The target is a PB1 domain-containing protein from Heteroscleromorpha.

Target sequence: MSLIVKASLYGNWGRPEPLETRRFSIDQEVATSFTYLTQKLAQVFSNLEADKIIVTYADADGDKVTISTDDELTEALSQFDGTIFRIAIKSKLIANYYA

Starting antibody Fv, numbered sequentially along each chain: VH: QVQLQQPGSELVRPGASVKLSCKASGYNDKFAVFHWVKQRPGQGLEWIGNIIRFRGRTNYNEKFKRKATLTVDTSSNTAYMELSSLTSEDSAVYFCTVIHKGYWGQGTSVTVSS VL: DVVMTQTPLSLPVSLGDQASISCRSSQSLVDDDGDNLLHWYLQKPGQSPKLLIYKASNRASGVPDRFSGSGSGTDFTLKISRVEAEDLGVYFCSQTLKLPYTFGGGTKLEIK

Folding the sequences together gives this model.
Amino acid sequence: MSLIVKASLYGNWGRPEPLETRRFSIDQEVATSFTYLTQKLAQVFSNLEADKIIVTYADADGDKVTISTDDELTEALSQFDGTIFRIAIKSKLIANYYA
Amino acid sequence: QVQLQQPGSELVRPGASVKLSCKASGYNDKFAVFHWVKQRPGQGLEWIGNIIRFRGRTNYNEKFKRKATLTVDTSSNTAYMELSSLTSEDSAVYFCTVIHKGYWGQGTSVTVSS
Amino acid sequence: DVVMTQTPLSLPVSLGDQASISCRSSQSLVDDDGDNLLHWYLQKPGQSPKLLIYKASNRASGVPDRFSGSGSGTDFTLKISRVEAEDLGVYFCSQTLKLPYTFGGGTKLEIK
């Protein structure tokens, strides 16, 4: 079984629209590994480095919550509704490499 | 082939509790979400709540928060709903469902009778 | 809670007729991706609901193409182009945008 992830890349200058949105799958046995997630994101999105990716999700209250550890990823997945796991990402290095 | 196996019927006395089971086979998702739905004649379908298999977090319809308790046994891939302090209002068919996949159990008919 | 209003409550037809069922929601069912989280089920006596249409217009696997769904936002329609005997039963719309999930009151499709 696979976890389906929908990741939206945002620029640092605060535009509400994502620069790029990608959909991919992760084997559920590694779904709680933050290192695996960032490595997969770097494979899927051009010009991203795994250790420079900032990941956030929207919690049940609508707040943007950062994921930077396995524990934080596990917490996000414990609230997940079983459909598509939705995350927002940006690069620490490049504010708007698509702009 | 995906099946959500539920017992066909339960006969219980007023004031008692009943624990309904929903065993999933052919579907073994770590992040499965099991939902429960009540159906009474003349009342239609009512969503009771859900449970997320990964770590057992629950969400309840406020109407059922003091009536239903949802649990899951990950080793057997079985979801449970306990209904407490049963009254005639609780006589209904109760479905378990993985609603976002369209998988439904056949339902358990609960009859509360003195 | 999101209120789902179905019309008609009863829909008598002859076999081969076209049937049309309406579902209206008390608020928009459009999610952040632009999908309408409105679904249609058929329930036959003594059976569980069976998914026909998901996200307003997508037929579930194995559902004949005489079933079609349309609409967006708050106003949705299920159409059956040529009713067959196996189509008889109660149709429900449902929404999965907001907790608690809610259902329409049902439409009984029956022979005149």

All structures and binding effects here are computed predictions, and none of these antibodies has been made or tested.

## Variant 1

VH Y27W with VL D33N has a strongly negative predicted effect. In the parent sequence, Y27 in CDR-H1 only grazes target M1, while D33 in CDR-L1 forms salt bridges with target K6 and R86. Neutral asparagine cannot supply that charge, but the variant has no reliable pose, so the cause remains open.

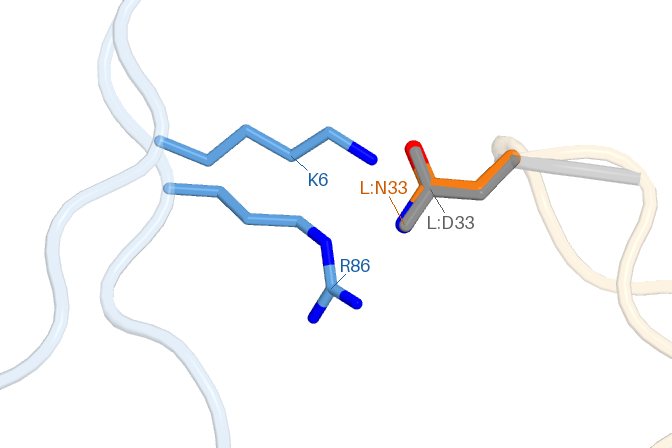
VL D33N, overlaid on the parent pose near target K6 and R86, with the old side chain gray, the new one orange and target residues blue. Dashes in these pictures mark polar contacts in a single prediction; the discussion ignores those that don't recur across predictions.

## Variant 2

For VH Y27V with VH F54Y, the predicted effect is also strongly negative. F54 in CDR-H2 rests against target T32, T74, L77 and S78, where an added hydroxyl may be hard to accommodate. With no dependable pose, neither mutation can be singled out, and the parent stays.

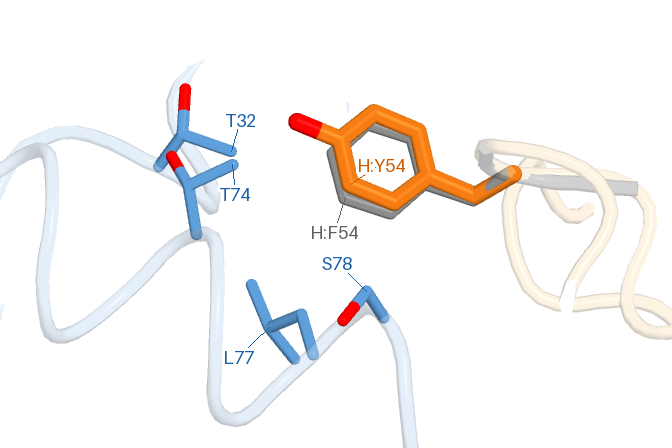
VH F54Y, overlaid on the parent pose near target T32, T74, L77 and S78.

## Variant 3

VH D29F has a positive predicted effect. In CDR-H1, the aspartate touches target M1 and hydrogen-bonds to target Q28. Phenylalanine gives up that bond but spreads across target M1, S2, L3 and Q28, and VH V33 gains contact with target G82. Covering this partly hydrophobic patch seems worth more than the polar bond. This becomes the parent sequence.

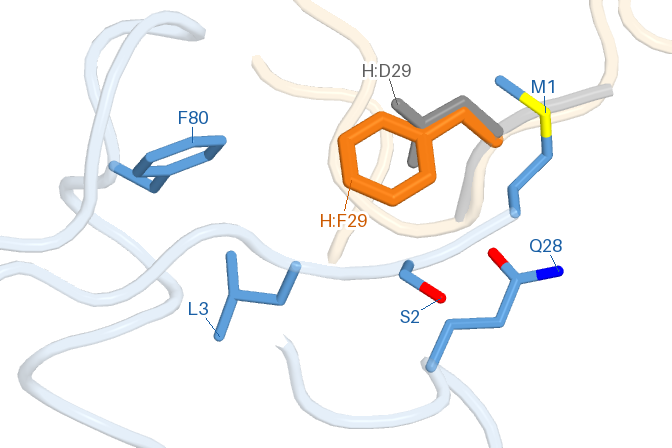
VH D29F with target M1, S2, L3, Q28 and F80.

## Variant 4

Combining VH I52A and VH F54L gives a strongly positive predicted effect. Within CDR-H2, A52 loses isoleucine's contact with target Q79 and only brushes S78, while L54 keeps target T74, L77 and S78 but leaves T32.

VH F31 now reaches target L3 and T32 instead of F80, and the VH N28 backbone bonds to target Q28, although VH V33 and H100 lose contact with target G82 and T83, respectively. The smaller side chains may let the loops settle more snugly. Their contributions cannot be separated, and both enter the parent sequence.

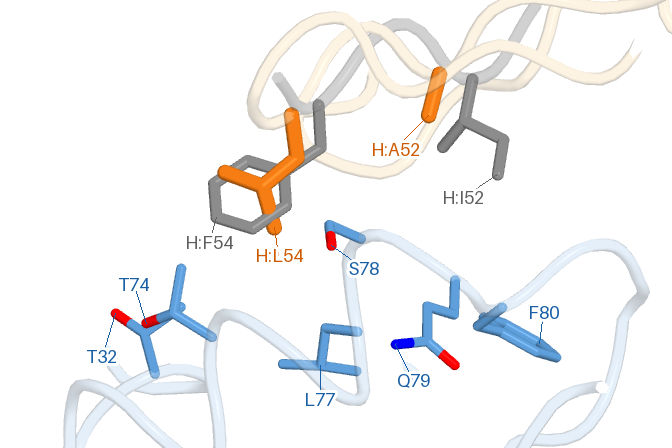
VH F54L and I52A with target T32, T74, L77, S78, Q79 and F80.

## Variant 5

The predicted effect of VH K30Y is strongly negative. Tyrosine still touches target Q28, but the backbone hydrogen bonds to it from VH positions 28 and 30 disappear, and VH F29 leaves target M1 and S2. VH N28 picks up target M1 and a different bond to Q28, yet the ring apparently unsettles CDR-H1. K30 stays.

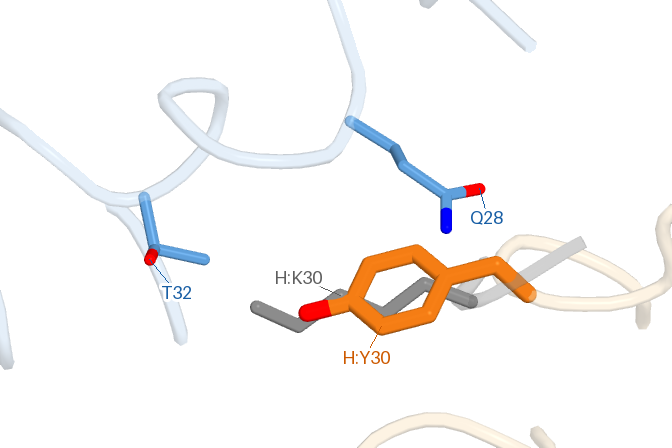
VH K30Y with target Q28 and T32.

## Variant 6

VH V33I, in CDR-H1, has a negative predicted effect. Both side chains lie against target D81, so the contacts do not explain the loss. There may be little room for an extra carbon, and valine is retained.

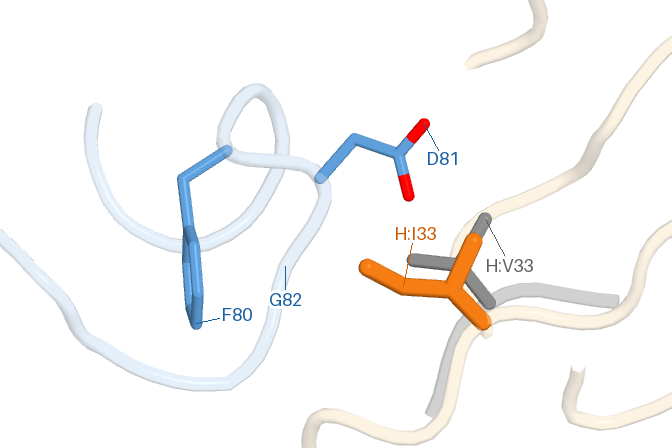
VH V33I with target F80, D81 and G82.

## Variant 7

With VH V33L and VL D33Y, the predicted effect is strongly negative. Leucine still meets target D81, but VH H35 and N50 lose their hydrogen bonds to it. Tyrosine touches target R86 without aspartate's salt bridges to K6 and R86, although VL D35 now pairs with R86. Crowding and lost charge could both contribute, and neither mutation is kept.

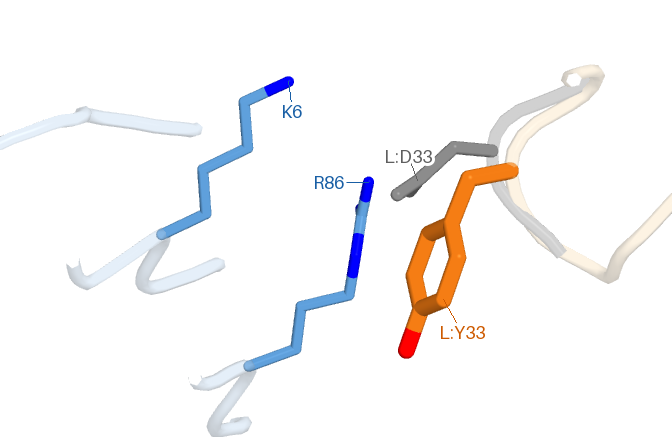
VL D33Y with target K6 and R86.

## Variant 8

Pairing VH K30N with VL D33V produces a strongly negative predicted effect. No trustworthy pose emerges. The pair removes both the long side chain lying along target Q28 and the acid facing target K6 and R86, so either could be responsible. The parent is unchanged.

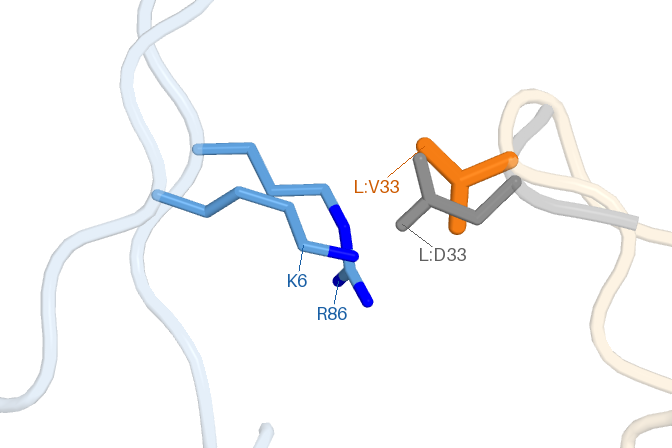
VL D33V, overlaid on the parent pose near target K6 and R86.

## Variant 9

VH L54F with VL D31E has a negative predicted effect. In CDR-L1, the longer glutamate turns a marginal contact with target R86 into a salt bridge. Phenylalanine touches the same target residues as leucine, but VH R55 loses its salt bridge to target D71. VH F31 swaps target L3 and T32 for F80, and VH H100 regains target T83.

This partly reverses the shifts in variant 4, suggesting that bulk at position 54 influences how neighboring residues sit. Both mutations are dropped.

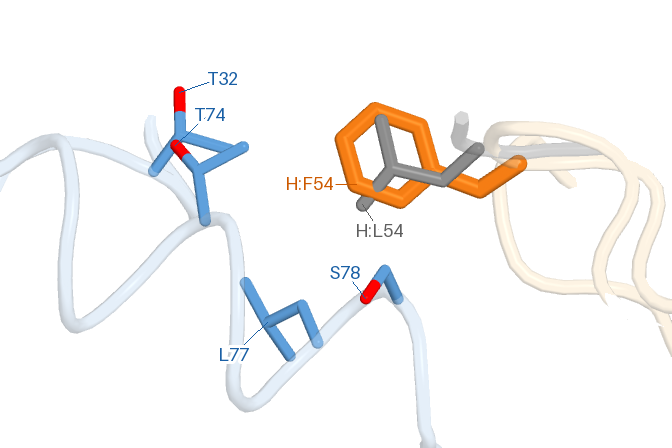
VH L54F with target T32, T74, L77 and S78.

## Variant 10

The predicted effect is negative for VH R55Y with VH K101Y. In CDR-H2, Y55 keeps arginine's contacts with target T74 and S78 but loses the salt bridges to D71 and E75. Y101 in CDR-H3 makes firmer contact with target T83, and VH R57 gains a hydrogen bond to target S78. These gains probably cannot replace charge pairing with the acidic helix, and the parent stands.

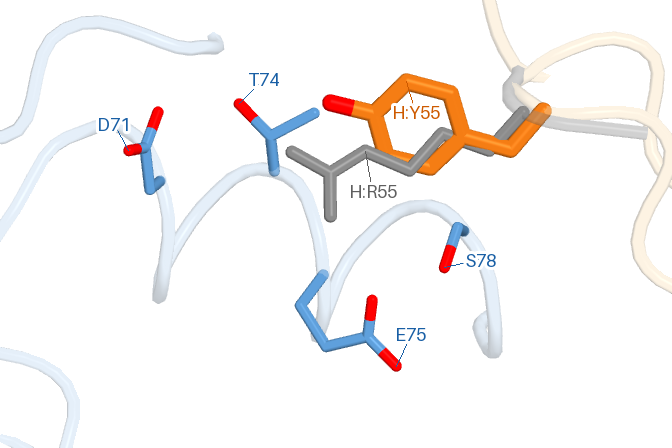
VH R55Y with target D71, T74, E75 and S78.

## Variant 11

Together, VH F29V and VH L54N have a strongly negative predicted effect. Valine offers less surface to target M1, S2 and Q28, and asparagine puts a polar amide where leucine meets target L77. Lost hydrophobic contact is a plausible cause, but the pose is too uncertain to tell. Neither is adopted.

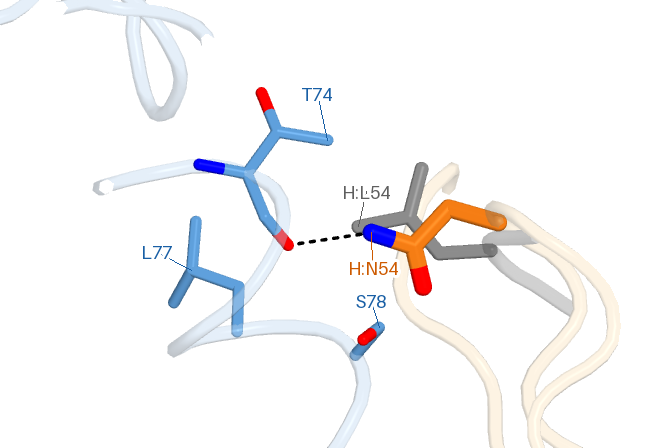
VH L54N, overlaid on the parent pose near target T74, L77 and S78.

## Variant 12

For VH Y27P with VL D35S, the predicted effect is negative. Proline touches target M1 as tyrosine does, and serine loses aspartate's faint contact with target R86. These small differences explain little, though a constrained backbone or reduced negative charge might matter. The parent is kept.

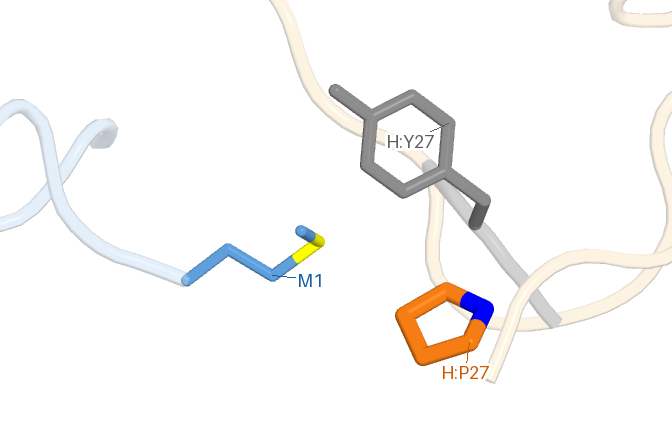
VH Y27P near target M1, with the parent overlaid on the variant's pose.

## Variant 13

VH K30L plus VH R57H yields a strongly negative predicted effect. L30 preserves the backbone hydrogen bond to target Q28 but no longer lies against that residue. In CDR-H2, H57 touches target Q79 in place of arginine's salt bridge to E75 and contact with S78. Histidine is shorter and mostly neutral, which likely suits this site poorly, but either mutation could drive the loss. Both are discarded.

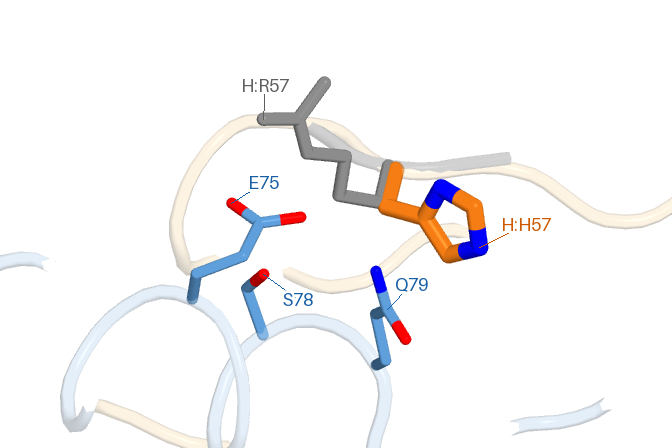
VH R57H with target E75, S78 and Q79.

## Variant 14

On its own, VH L54Y has a strongly negative predicted effect. Tyrosine touches target T32 and T74 but loses leucine's contacts with L77 and S78. VH F31 also leaves target L3, and VH R55 loses its bridge to target D71. As variants 2 and 9 suggest, an aromatic ring, especially one carrying a hydroxyl, seems a poor fit here. Leucine stays.

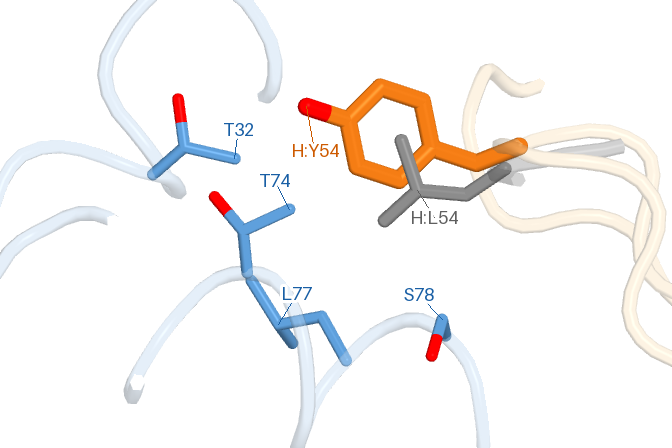
VH L54Y with target T32, T74, L77 and S78.

## Variant 15

The predicted effect of VH F31L is negative. Leucine keeps target L3, Q28 and L77 and adds a backbone bond to Q28, while VH H100 gains target T83. However, position 31 loses target A31 and T32, and VH F29 loses its target contacts. The larger ring appears to fill this site and steady CDR-H1, and it is retained.

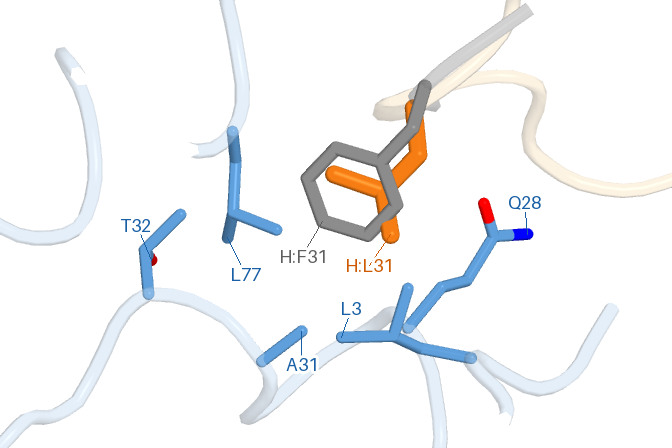
VH F31L with target L3, Q28, A31, T32 and L77.

## Variant 16

Reverting with VH F29D gives a negative predicted effect. Aspartate touches only target M1, whereas phenylalanine also covers S2 and Q28. This agrees with variant 3 that a broad nonpolar side chain probably suits the site, so F29 remains.

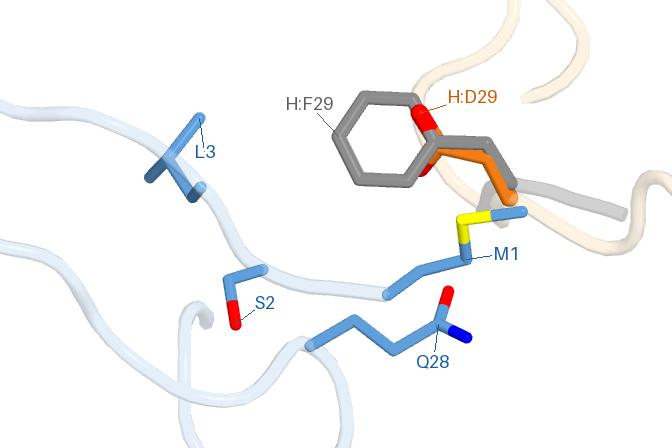
VH F29D with target M1, S2, L3 and Q28.

## Variant 17

For VH H100N, the predicted effect is negative. This CDR-H3 histidine hydrogen-bonds to both the side chain and backbone of target D81 and rests against D81 and G82. Asparagine only touches target T83. Although it can donate hydrogen bonds, it seems to lack the reach or geometry needed here, and it is not adopted.

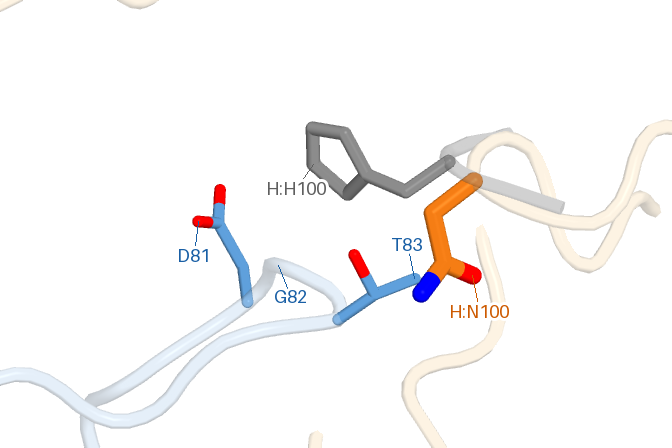
VH H100N with target D81, G82 and T83.

## What the target wants

The best design is variant 4, carrying VH D29F, I52A and F54L. It has a confidently modelled interface and is predicted to bind far better than the starting antibody.

Final sequence: VH: QVQLQQPGSELVRPGASVKLSCKASGYNFKFAVFHWVKQRPGQGLEWIGNIARLRGRTNYNEKFKRKATLTVDTSSNTAYMELSSLTSEDSAVYFCTVIHKGYWGQGTSVTVSS VL: DVVMTQTPLSLPVSLGDQASISCRSSQSLVDDDGDNLLHWYLQKPGQSPKLLIYKASNRASGVPDRFSGSGSGTDFTLKISRVEAEDLGVYFCSQTLKLPYTFGGGTKLEIK

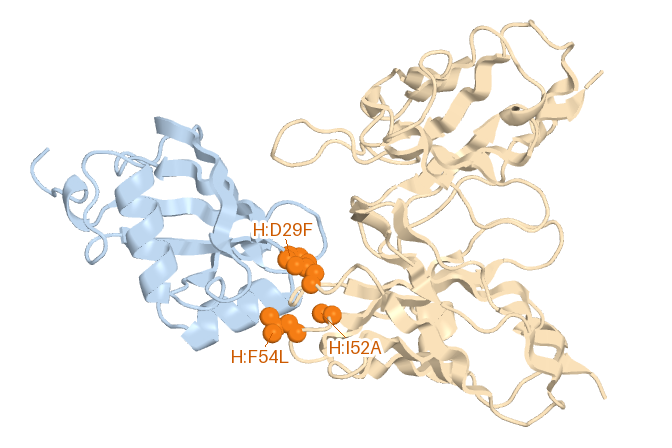
The final complex, with the target pale blue, the antibody pale orange and side chains that differ from the start as orange spheres.

The predictions favor phenylalanine at VH 29, over the target's N-terminus, and at VH 31, between target L3, A31, T32 and L77. They favor lysine at VH 30, whose backbone bonds to target Q28, and compact nonpolar residues in CDR-H2: leucine at VH 54 against the target helix, alongside alanine at VH 52.

Target D81 is best served by hydrogen-bond donors, namely VH H35, N50 and H100 and VL Y101, with a small valine beside it at VH 33. Complementary charges also appear to help, with VH R55 and R57 facing target D71 and E75, and VL D33 facing target K6 and R86, though these were only mutated alongside other positions.

The predictions disfavor aromatic rings at VH 30 and 54, larger side chains at VH 33, smaller ones at VH 29, 31 and 100, and probably removing those charges.